Target, an archaeal ArnR1-like winged helix-turn-helix domain-containing protein: MTNFAEKYLKDTLKAIYSFGSNLITVRRIRTYLRIKGSDRSKISLISRSLKLLERDGFLKRNGSRNPMSYKIVFLKEELTIPEIVFCIMKEKKISR

Starting antibody Fv, heavy and light chains: VH: EVQLVESGGGLVQPGGSLRLSCAASGFTISSYPMNWVRQAPGKGLEWVSYIFSRDGSTYYADSVKGRFTISRDNAKNSLYLQMNSLRAEDTAVYYCARYYFNTSTGKLYAHWGQGTLVTVSS VL: DIQLTQSPSSLSASVGDRVTITCQASQDIDYYVNWYQQKPGKAPKLLIYDHKNLTTGVPSRFSGSGSGTDFTFTISSLQPEDIATYYCQQNNSPPQRTFGGGTKVEIK

Modelled complex:
Amino acid sequence: MTNFAEKYLKDTLKAIYSFGSNLITVRRIRTYLRIKGSDRSKISLISRSLKLLERDGFLKRNGSRNPMSYKIVFLKEELTIPEIVFCIMKEKKISR
Amino acid sequence: EVQLVESGGGLVQPGGSLRLSCAASGFTISSYPMNWVRQAPGKGLEWVSYIFSRDGSTYYADSVKGRFTISRDNAKNSLYLQMNSLRAEDTAVYYCARYYFNTSTGKLYAHWGQGTLVTVSS
Amino acid sequence: DIQLTQSPSSLSASVGDRVTITCQASQDIDYYVNWYQQKPGKAPKLLIYDHKNLTTGVPSRFSGSGSGTDFTFTISSLQPEDIATYYCQQNNSPPQRTFGGGTKVEIK
Repeated sequence: MTNFAEKYLKDTLKAIYSFGSNLITVRRIRTYLRIKGSDRSKISLISRSLKLLERDGFLKRNGSRNPMSYKIVFLKEELTIPEIVFCIMKEKKISR
Repeated sequence: EVQLVESGGGLVQPGGSLRLSCAASGFTISSYPMNWVRQAPGKGLEWVSYIFSRDGSTYYADSVKGRFTISRDNAKNSLYLQMNSLRAEDTAVYYCARYYFNTSTGKLYAHWGQGTLVTVSS
Repeated sequence: DIQLTQSPSSLSASVGDRVTITCQASQDIDYYVNWYQQKPGKAPKLLIYDHKNLTTGVPSRFSGSGSGTDFTFTISSLQPEDIATYYCQQNNSPPQRTFGGGTKVEIK
């Protein structure tokens, strides 16, 4: 995971924690972070962050793919954002 | 109610060993990252060691690496610090501490024990 | 490894004075700085987490600000019960939980 990927993972988590609802989409995160819909590289980093959070059990898909949406699986350990990032970055399942 | 109680401190000679214990109540110790932090007399706080909740991996400050071992016993709900090859500069009050972020309140919580004194002297 | 440089190491002020303590990190730690109060013989008490958020029950005269590498802790009107040593601490980079060197606050 590059420094940009780690930054976007952290910022994605900050956005998720600011939401008052259990509906998490790339659009909602992008809007919170004030990223334009035309910025494909930043949007891709958000989408990848959501997939990593799902892979490690922090999010679950709602089953819809148009748009793709997620819900929080409230963390049993109640880790801090830096600790969630630490957990994801330790995983060896995804090559960059 | 969350409580952390350290024990096992005492006087030990340089080169000796000591095991500190931290009994936790009000939460399951294996569900949270746990820390040891020390404070030498008249000095500041120094992070010593960390055990990660999910996989039990352990981490140490350079000053203690290779000499100290953090561990936990889930059946006893307790955290330990095994201290070997003790030096005069290891003299300190040792605290165990838990930090967690409560997703419902949006707040960070820190719980510390009252500490146990380790004196390394001839 | 992240190092925190805290200034000043000690200060004396009168009751009612504004007190300001700074904490400078050796690298960018976002806003993940905590501030602790420690009185003699006691464990540290968390006052402020993630640069500006007060812990429950902490009086509003305590505040924090900053981001990146430069952080500030302020007591708007020093009270006699605020005599203590204050520490900054970073939580940006688990597993390390680096502390600043501390600032001893006294009443003159």

The site ran from helical residues K10, K14 and Y17 of the target, across its K76 to T80 stretch, to the helix bearing P82, E83, F86 and K90. It mixed both charges with nonpolar patches. Binder residues are labelled heavy or light, and numbering is sequential along each chain. All structures and outcomes here were in silico predictions, not measurements.

## Trial 1

With heavy R54->Y, heavy Y59->V, light Y31->D and light P95->Q engineered in, the target was predicted to find the binder a far looser partner. Heavy R54 had salt-bridged target E77 and hydrogen-bonded to the backbone of target D56; tyrosine did neither, lying against target C87, I94 and S95. Heavy V59 lost the tyrosine's contacts with target F86 and K90. Light Q95 still met target F86, and light D31 gained a salt bridge to target K14. The heavy-chain losses probably outweighed that gain.

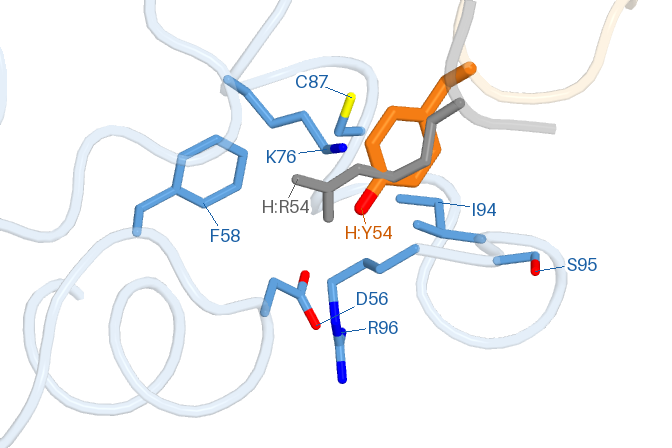
Heavy R54->Y near target D56, F58, C87, I94 and S95, with the old side chain gray, the new one orange and target residues blue. Each close-up shows one of several predicted models, with close polar atoms joined by dashes; the description keeps to bonds found in a majority of the models.

## Trial 2

Entry for light N92->T. Predicted verdict: a greatly impaired binder. The asparagine had hydrogen-bonded to target K10, whereas threonine only grazed target K10 and P82. Heavy T103 also came away from target Y17. The shorter, branched side chain may have been unable to reach the lysine with its hydroxyl.

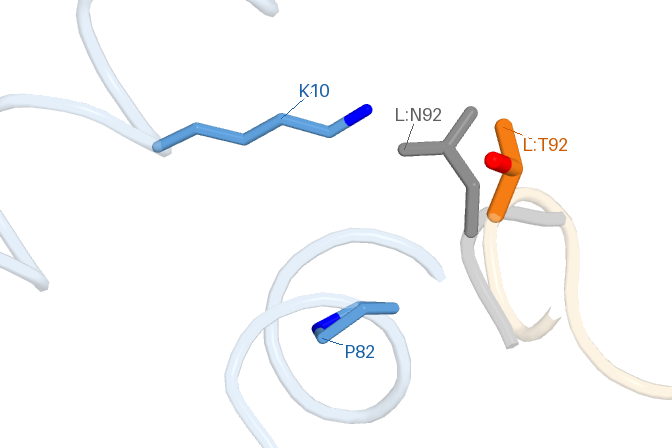
Light N92->T beside target K10 and P82.

## Trial 3

Mutant heavy R54->H; predicted target binding sharply diminished. No reliable bound arrangement emerged, so the new contacts could not be read. Histidine is shorter than arginine and mostly neutral, which plausibly made it a poor partner for target E77 and the backbone of target D56.

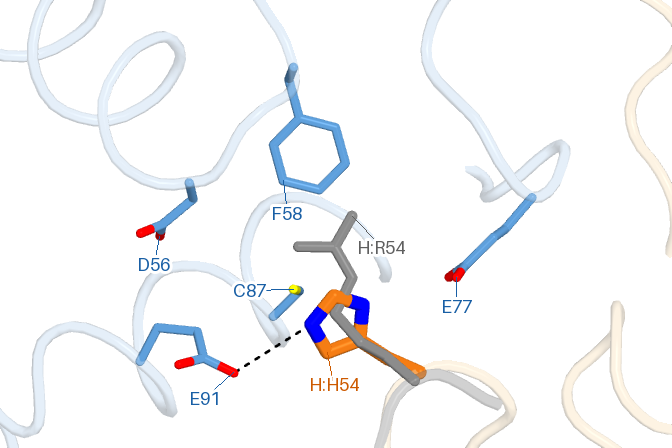
Heavy R54->H with target D56, F58, E77 and C87.

## Trial 4

Under heavy Y32->F, heavy S57->P, light Y32->G and light R97->A, the modelled interface became far weaker. Again the binder could not be placed with confidence. Light Y32 had rested against target K10, K14 and P82, and light R97 had salt-bridged target E83, while the two heavy residues had contributed little direct contact. Removing the light-chain side chains was a likely cause, although proline could also have strained its loop.

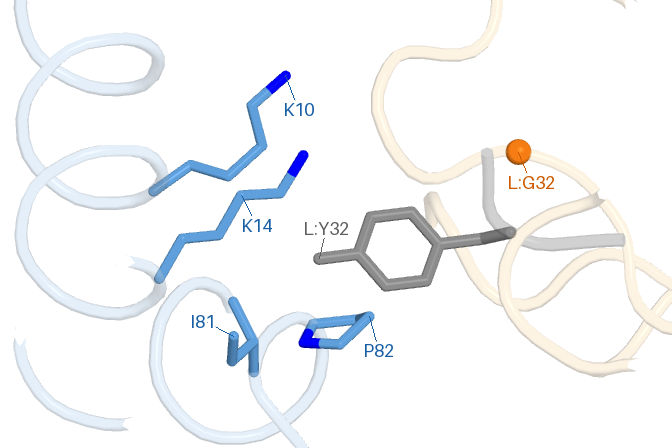
Light Y32->G with target K10, K14, I81 and P82.

## Trial 5

Introduced into the binder, heavy Y100->N gave an improved predicted affinity. The tyrosine had simply leaned on target E78, but the asparagine hydrogen-bonded to it. Heavy Y32 and heavy N102 also settled against that glutamate, while heavy P33 left target E83. A small amide donor apparently suited the carboxylate better than a bulky ring. This design became the current lead.

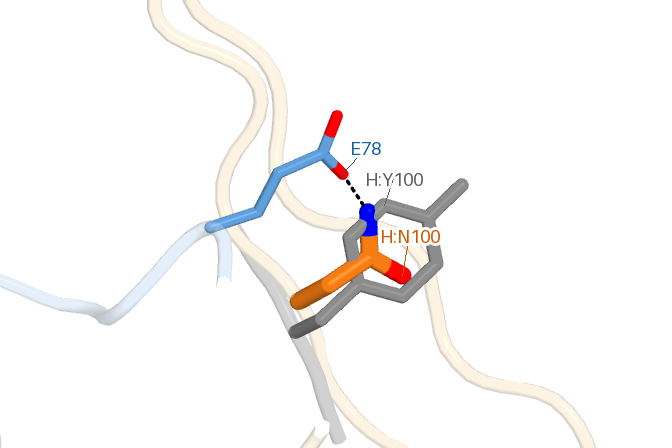
Heavy Y100->N beside target E78.

## Trial 6

The variant with heavy L108->Y, light D30->L and light P95->G was predicted to bind worse than the current lead. Heavy Y108 made fuller contact with target T80, though heavy F101 lost its own. Light L30 touched target K10 but gave up the salt bridge to target K14, and light G95 no longer met target F86. The lost charge pair and proline contact may both have mattered.

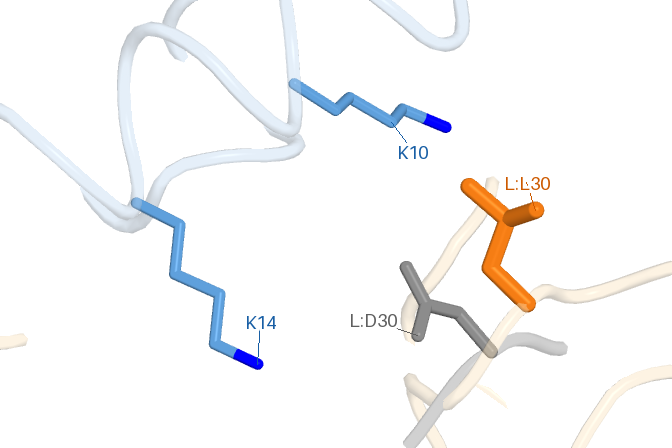
Light D30->L beside target K10 and K14.

## Trial 7

With heavy S31->D, the target was expected to find the binder an essentially unchanged partner. The serine had only brushed target E77, whereas aspartate formed a salt bridge with target K76. An exposed charge pair may gain little over contact with water. The replacement was not kept.

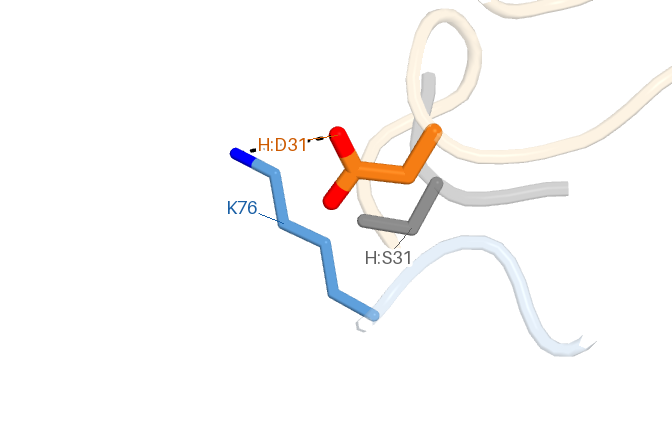
Heavy S31->D beside target K76.

## Trial 8

Entry for heavy S31->N. Predicted verdict: a roughly equivalent binder. Asparagine also reached target K76, without a salt bridge. Serine, aspartate and asparagine fared alike, suggesting that this position was tolerant of small polar residues. The current lead stood.

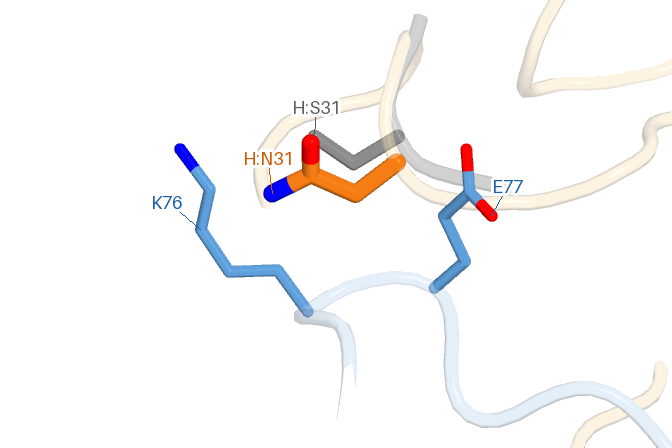
Heavy S31->N beside target K76 and E77.

## Trial 9

Mutant heavy S31->T, P33->A, N100->D and N102->D; predicted target binding greatly diminished. Heavy T31 made a backbone hydrogen bond with target E78, but both new aspartates lost contact with that residue, and heavy A33 gave up target L79. The backbone bond from heavy F101 to target E78 and the salt bridge from heavy R54 to target E77 also disappeared. Repulsion from this acidic loop was a plausible contributor.

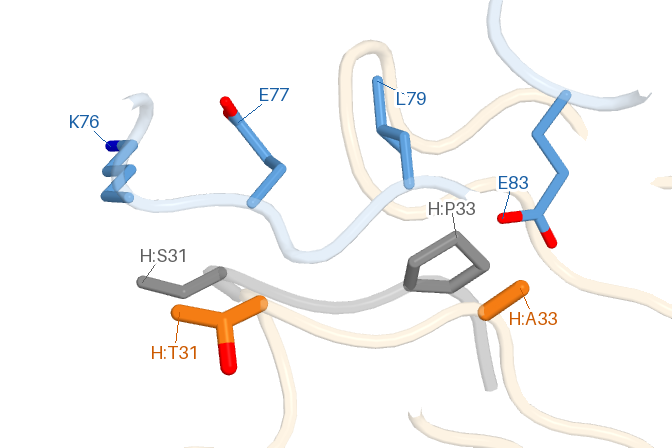
Heavy S31->T and P33->A with target K76, E77, L79 and E83.

## Trial 10

Under heavy N100->D with light Y31->D, N91->D and N92->R, the modelled interface became weaker. Heavy D100 stayed against target E78 but lost the hydrogen bond, as expected of a carboxylate with no donor. Light D31 paired with target K14, and light D91 remained marginal near target P82. Light R92 reached target E6, but traded the hydrogen bond to target K10 for a close approach of positive charges. The new salt bridges seemingly did not repay the lost bonds.

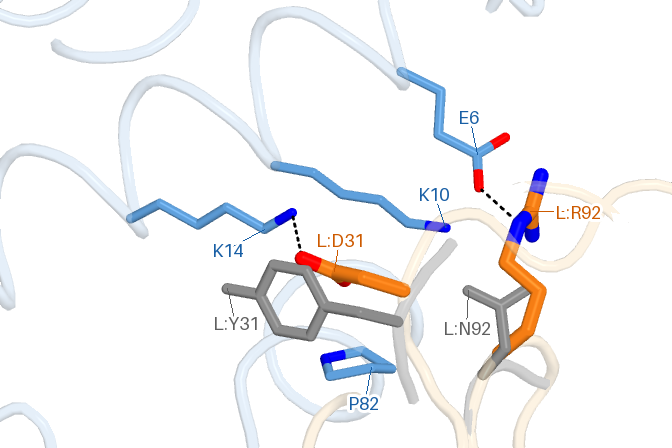
Light N92->R and Y31->D with target E6, K10, K14 and P82.

## Trial 11

Introduced together, heavy Y32->H, F101->Y, T103->I and G106->K improved the predicted affinity. Heavy Y101 preserved the ring contacts with target Y17 and T80 and the backbone bond to target E78. Heavy I103 offered target Y17 a more hydrophobic surface, and heavy K106 added a hydrogen bond to the backbone of target S18. Heavy H32 touched target E78 more lightly than tyrosine had. The isoleucine and lysine were plausible sources of the gain, though neither was tested alone. All four passed into the current lead.

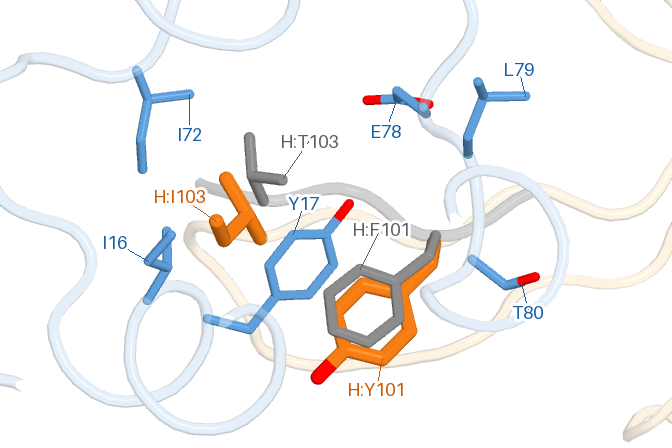
Heavy F101->Y and T103->I with target Y17, E78, L79 and T80.

## Trial 12

The variant with heavy S31->D, H32->Y and Y109->K plus light N91->L was predicted to bind about as well as the current lead. Heavy D31 met target K76, and the restored heavy Y32 hydrogen-bonded to that residue's backbone and lay against target E77. Heavy position 109 stayed clear of the target, and light L91 only skimmed target P82. The added contacts brought no evident benefit, and nothing was kept.

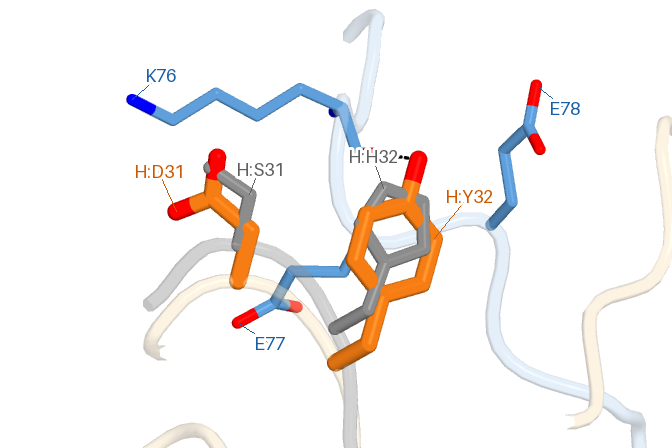
Heavy H32->Y and S31->D with target K76, E77 and E78.

## Trial 13

With heavy S31->D, heavy N102->D and light N91->L, the target was predicted to find the binder a tighter partner. Heavy D31 salt-bridged target K76, and heavy H32 closed against target E78. Yet heavy D102 exchanged a hydrogen bond to target E78 for an unfavorable pairing of negative charges, and light L91 remained peripheral to target P82. Since heavy S31->D alone had been neutral in an earlier lead, the contacts did not fully explain the gain. This became the current lead.

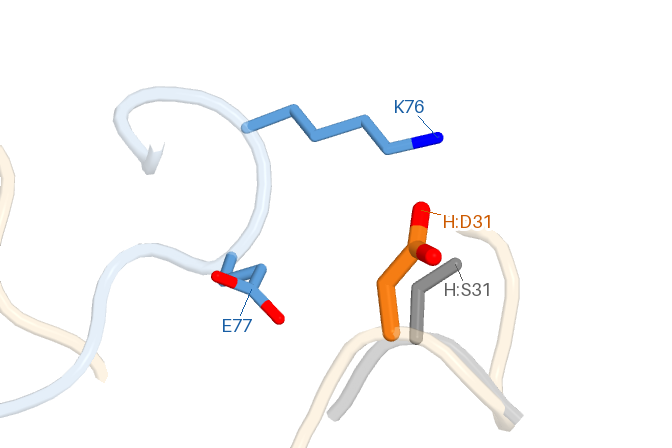
Heavy S31->D beside target K76 and E77.

## Trial 14

Entry for heavy D31->N, heavy Y109->K and light R97->T. Predicted verdict: an approximately equivalent binder. Heavy N31 gave up the salt bridge to target K76, heavy K109 stayed off the target, and light T97 dropped what had become a faint contact with target E83. Neither interaction appeared essential in this setting. The current lead was retained.

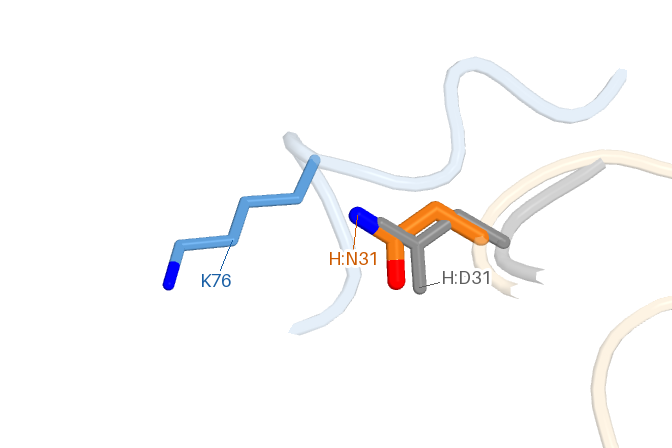
Heavy D31->N beside target K76.

## Trial 15

Mutant heavy F52->N, heavy R98->K and light P94->Y; predicted target binding diminished. Heavy F52 had covered target F86 and C87, which asparagine scarcely reached. Heavy K98 failed to keep arginine's salt bridge to target E78, and the one between heavy D31 and target K76 also went. Light Y94 retained the proline's contacts with target P82, E83 and F86, so the heavy-chain replacements were the likelier causes.

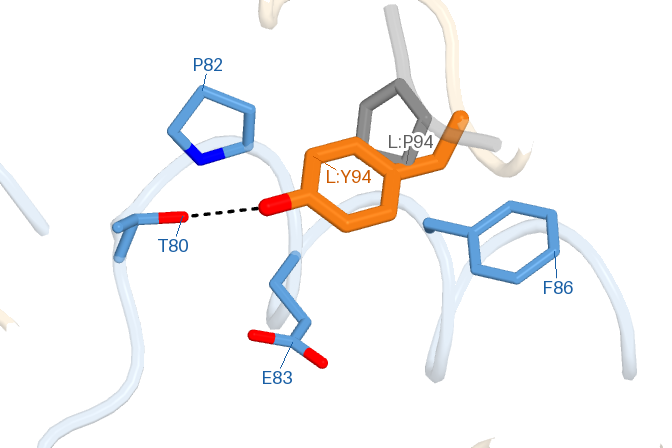
Light P94->Y with target T80, P82, E83 and F86.

## Trial 16

Under heavy R54->I, the modelled interface became far weaker. Isoleucine still touched target F58, but could neither salt-bridge target E77 nor hydrogen-bond to the backbone of target D56 and G57. The binder moved, with heavy D31 leaving target K76 and heavy H32 slipping from target E77 toward E78. Together with the tyrosine and histidine variants, this suggested that the site needed arginine's long, charged donor group.

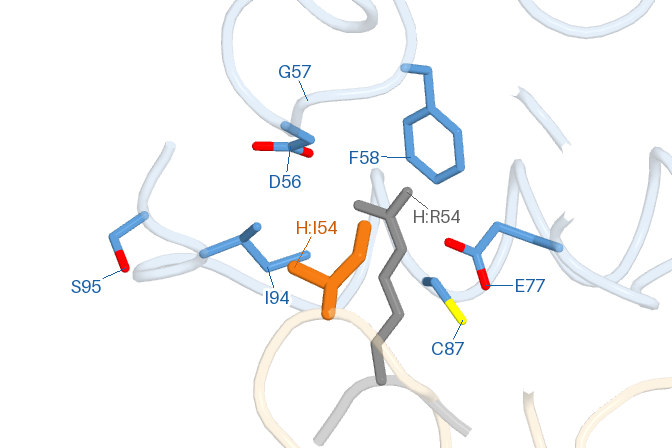
Heavy R54->I with target D56, G57, F58 and E77.

## Trial 17

Introduced together, heavy P33->A, heavy Y50->L, light Y31->G and light Y32->F severely compromised the predicted affinity. Heavy A33 lost target L79 and most contact with target E83, while heavy L50 had no hydroxyl to bond to that glutamate. Light G31 gave up target K14. Light F32 spread across target K10, K14, I81 and P82, but this apparently could not offset the stripped contacts.

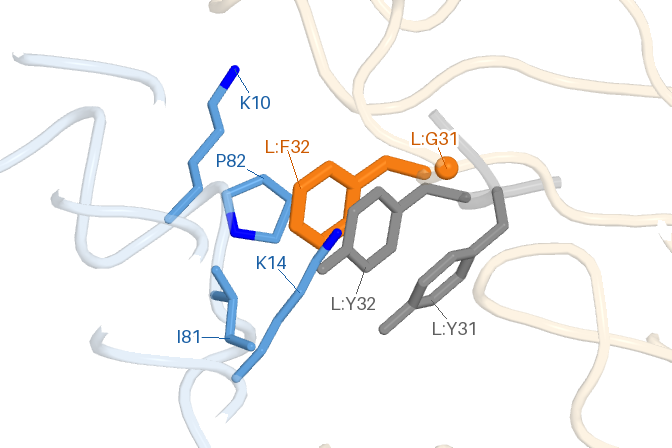
Light Y32->F and Y31->G with target K10, K14, I81 and P82.

## Trial 18

The heavy Y109->K variant was predicted to bind the target far worse. Neither side chain made lasting contact with the target, yet the binder settled differently, breaking the links from heavy D31 to target K76 and from heavy H32 to the backbone of target E77. The tyrosine may have supported CDR-H3 from within. However, the replacement had been tolerated alongside others in trials 12 and 14, so the cause remained uncertain.

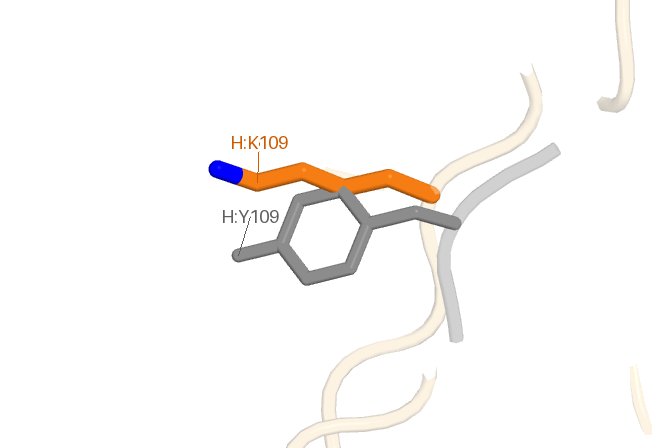
Heavy Y109->K, with the old binder laid onto the new pose and no target residue near enough to draw.

## Final design

The best design came from trial 13 and carried heavy S31->D, Y32->H, Y100->N, F101->Y, N102->D, T103->I and G106->K with light N91->L. It was predicted to bind far better than the start, through a confidently modelled interface.

Final sequences: VH: EVQLVESGGGLVQPGGSLRLSCAASGFTISDHPMNWVRQAPGKGLEWVSYIFSRDGSTYYADSVKGRFTISRDNAKNSLYLQMNSLRAEDTAVYYCARYNYDISTKKLYAHWGQGTLVTVSS VL: DIQLTQSPSSLSASVGDRVTITCQASQDIDYYVNWYQQKPGKAPKLLIYDHKNLTTGVPSRFSGSGSGTDFTFTISSLQPEDIATYYCQQLNSPPQRTFGGGTKVEIK

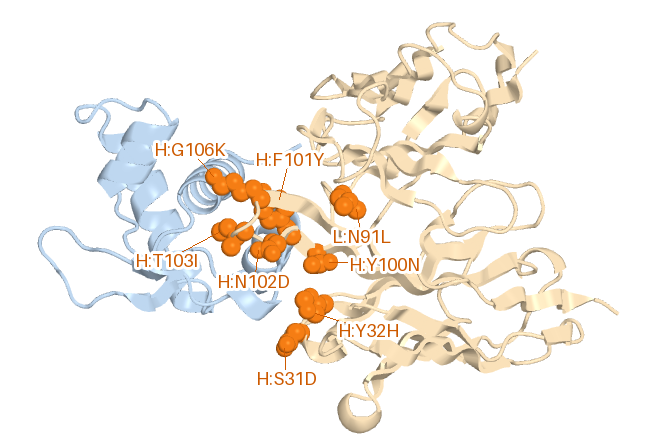
The final complex, with the target pale blue, the binder pale orange and side chains differing from the start as orange spheres.

## What the target wanted

The predictions favored hydrogen-bond donors and positive charge facing the target's acidic loop. Arginine at heavy 54 tied target E77 to the backbone of target D56 and G57, while asparagine at heavy 100 and arginine at heavy 98 held target E78. Around target K10 and K14, they favored asparagine at light 92, aspartate at light 30 and aromatic rings at light 31 and 32. The strongest evidence, from single replacements, concerned heavy 54, heavy 100 and light 92.

Grouped replacements supported nonpolar cover elsewhere: heavy Y101 and I103 on target Y17, heavy P33 on target L79, and heavy F52, heavy Y59 and light P95 around target F86. Heavy Y50 supplied a hydroxyl to target E83, and heavy K106 reached the backbone of target S18. Heavy 31 accepted several small polar residues.

The predictions disfavored replacing heavy R54 or light N92, and variants with aspartate at heavy 100 or trimmed-down contacting rings fared poorly. New salt bridges did not reliably help, and even heavy Y109, away from the target, was risky to change.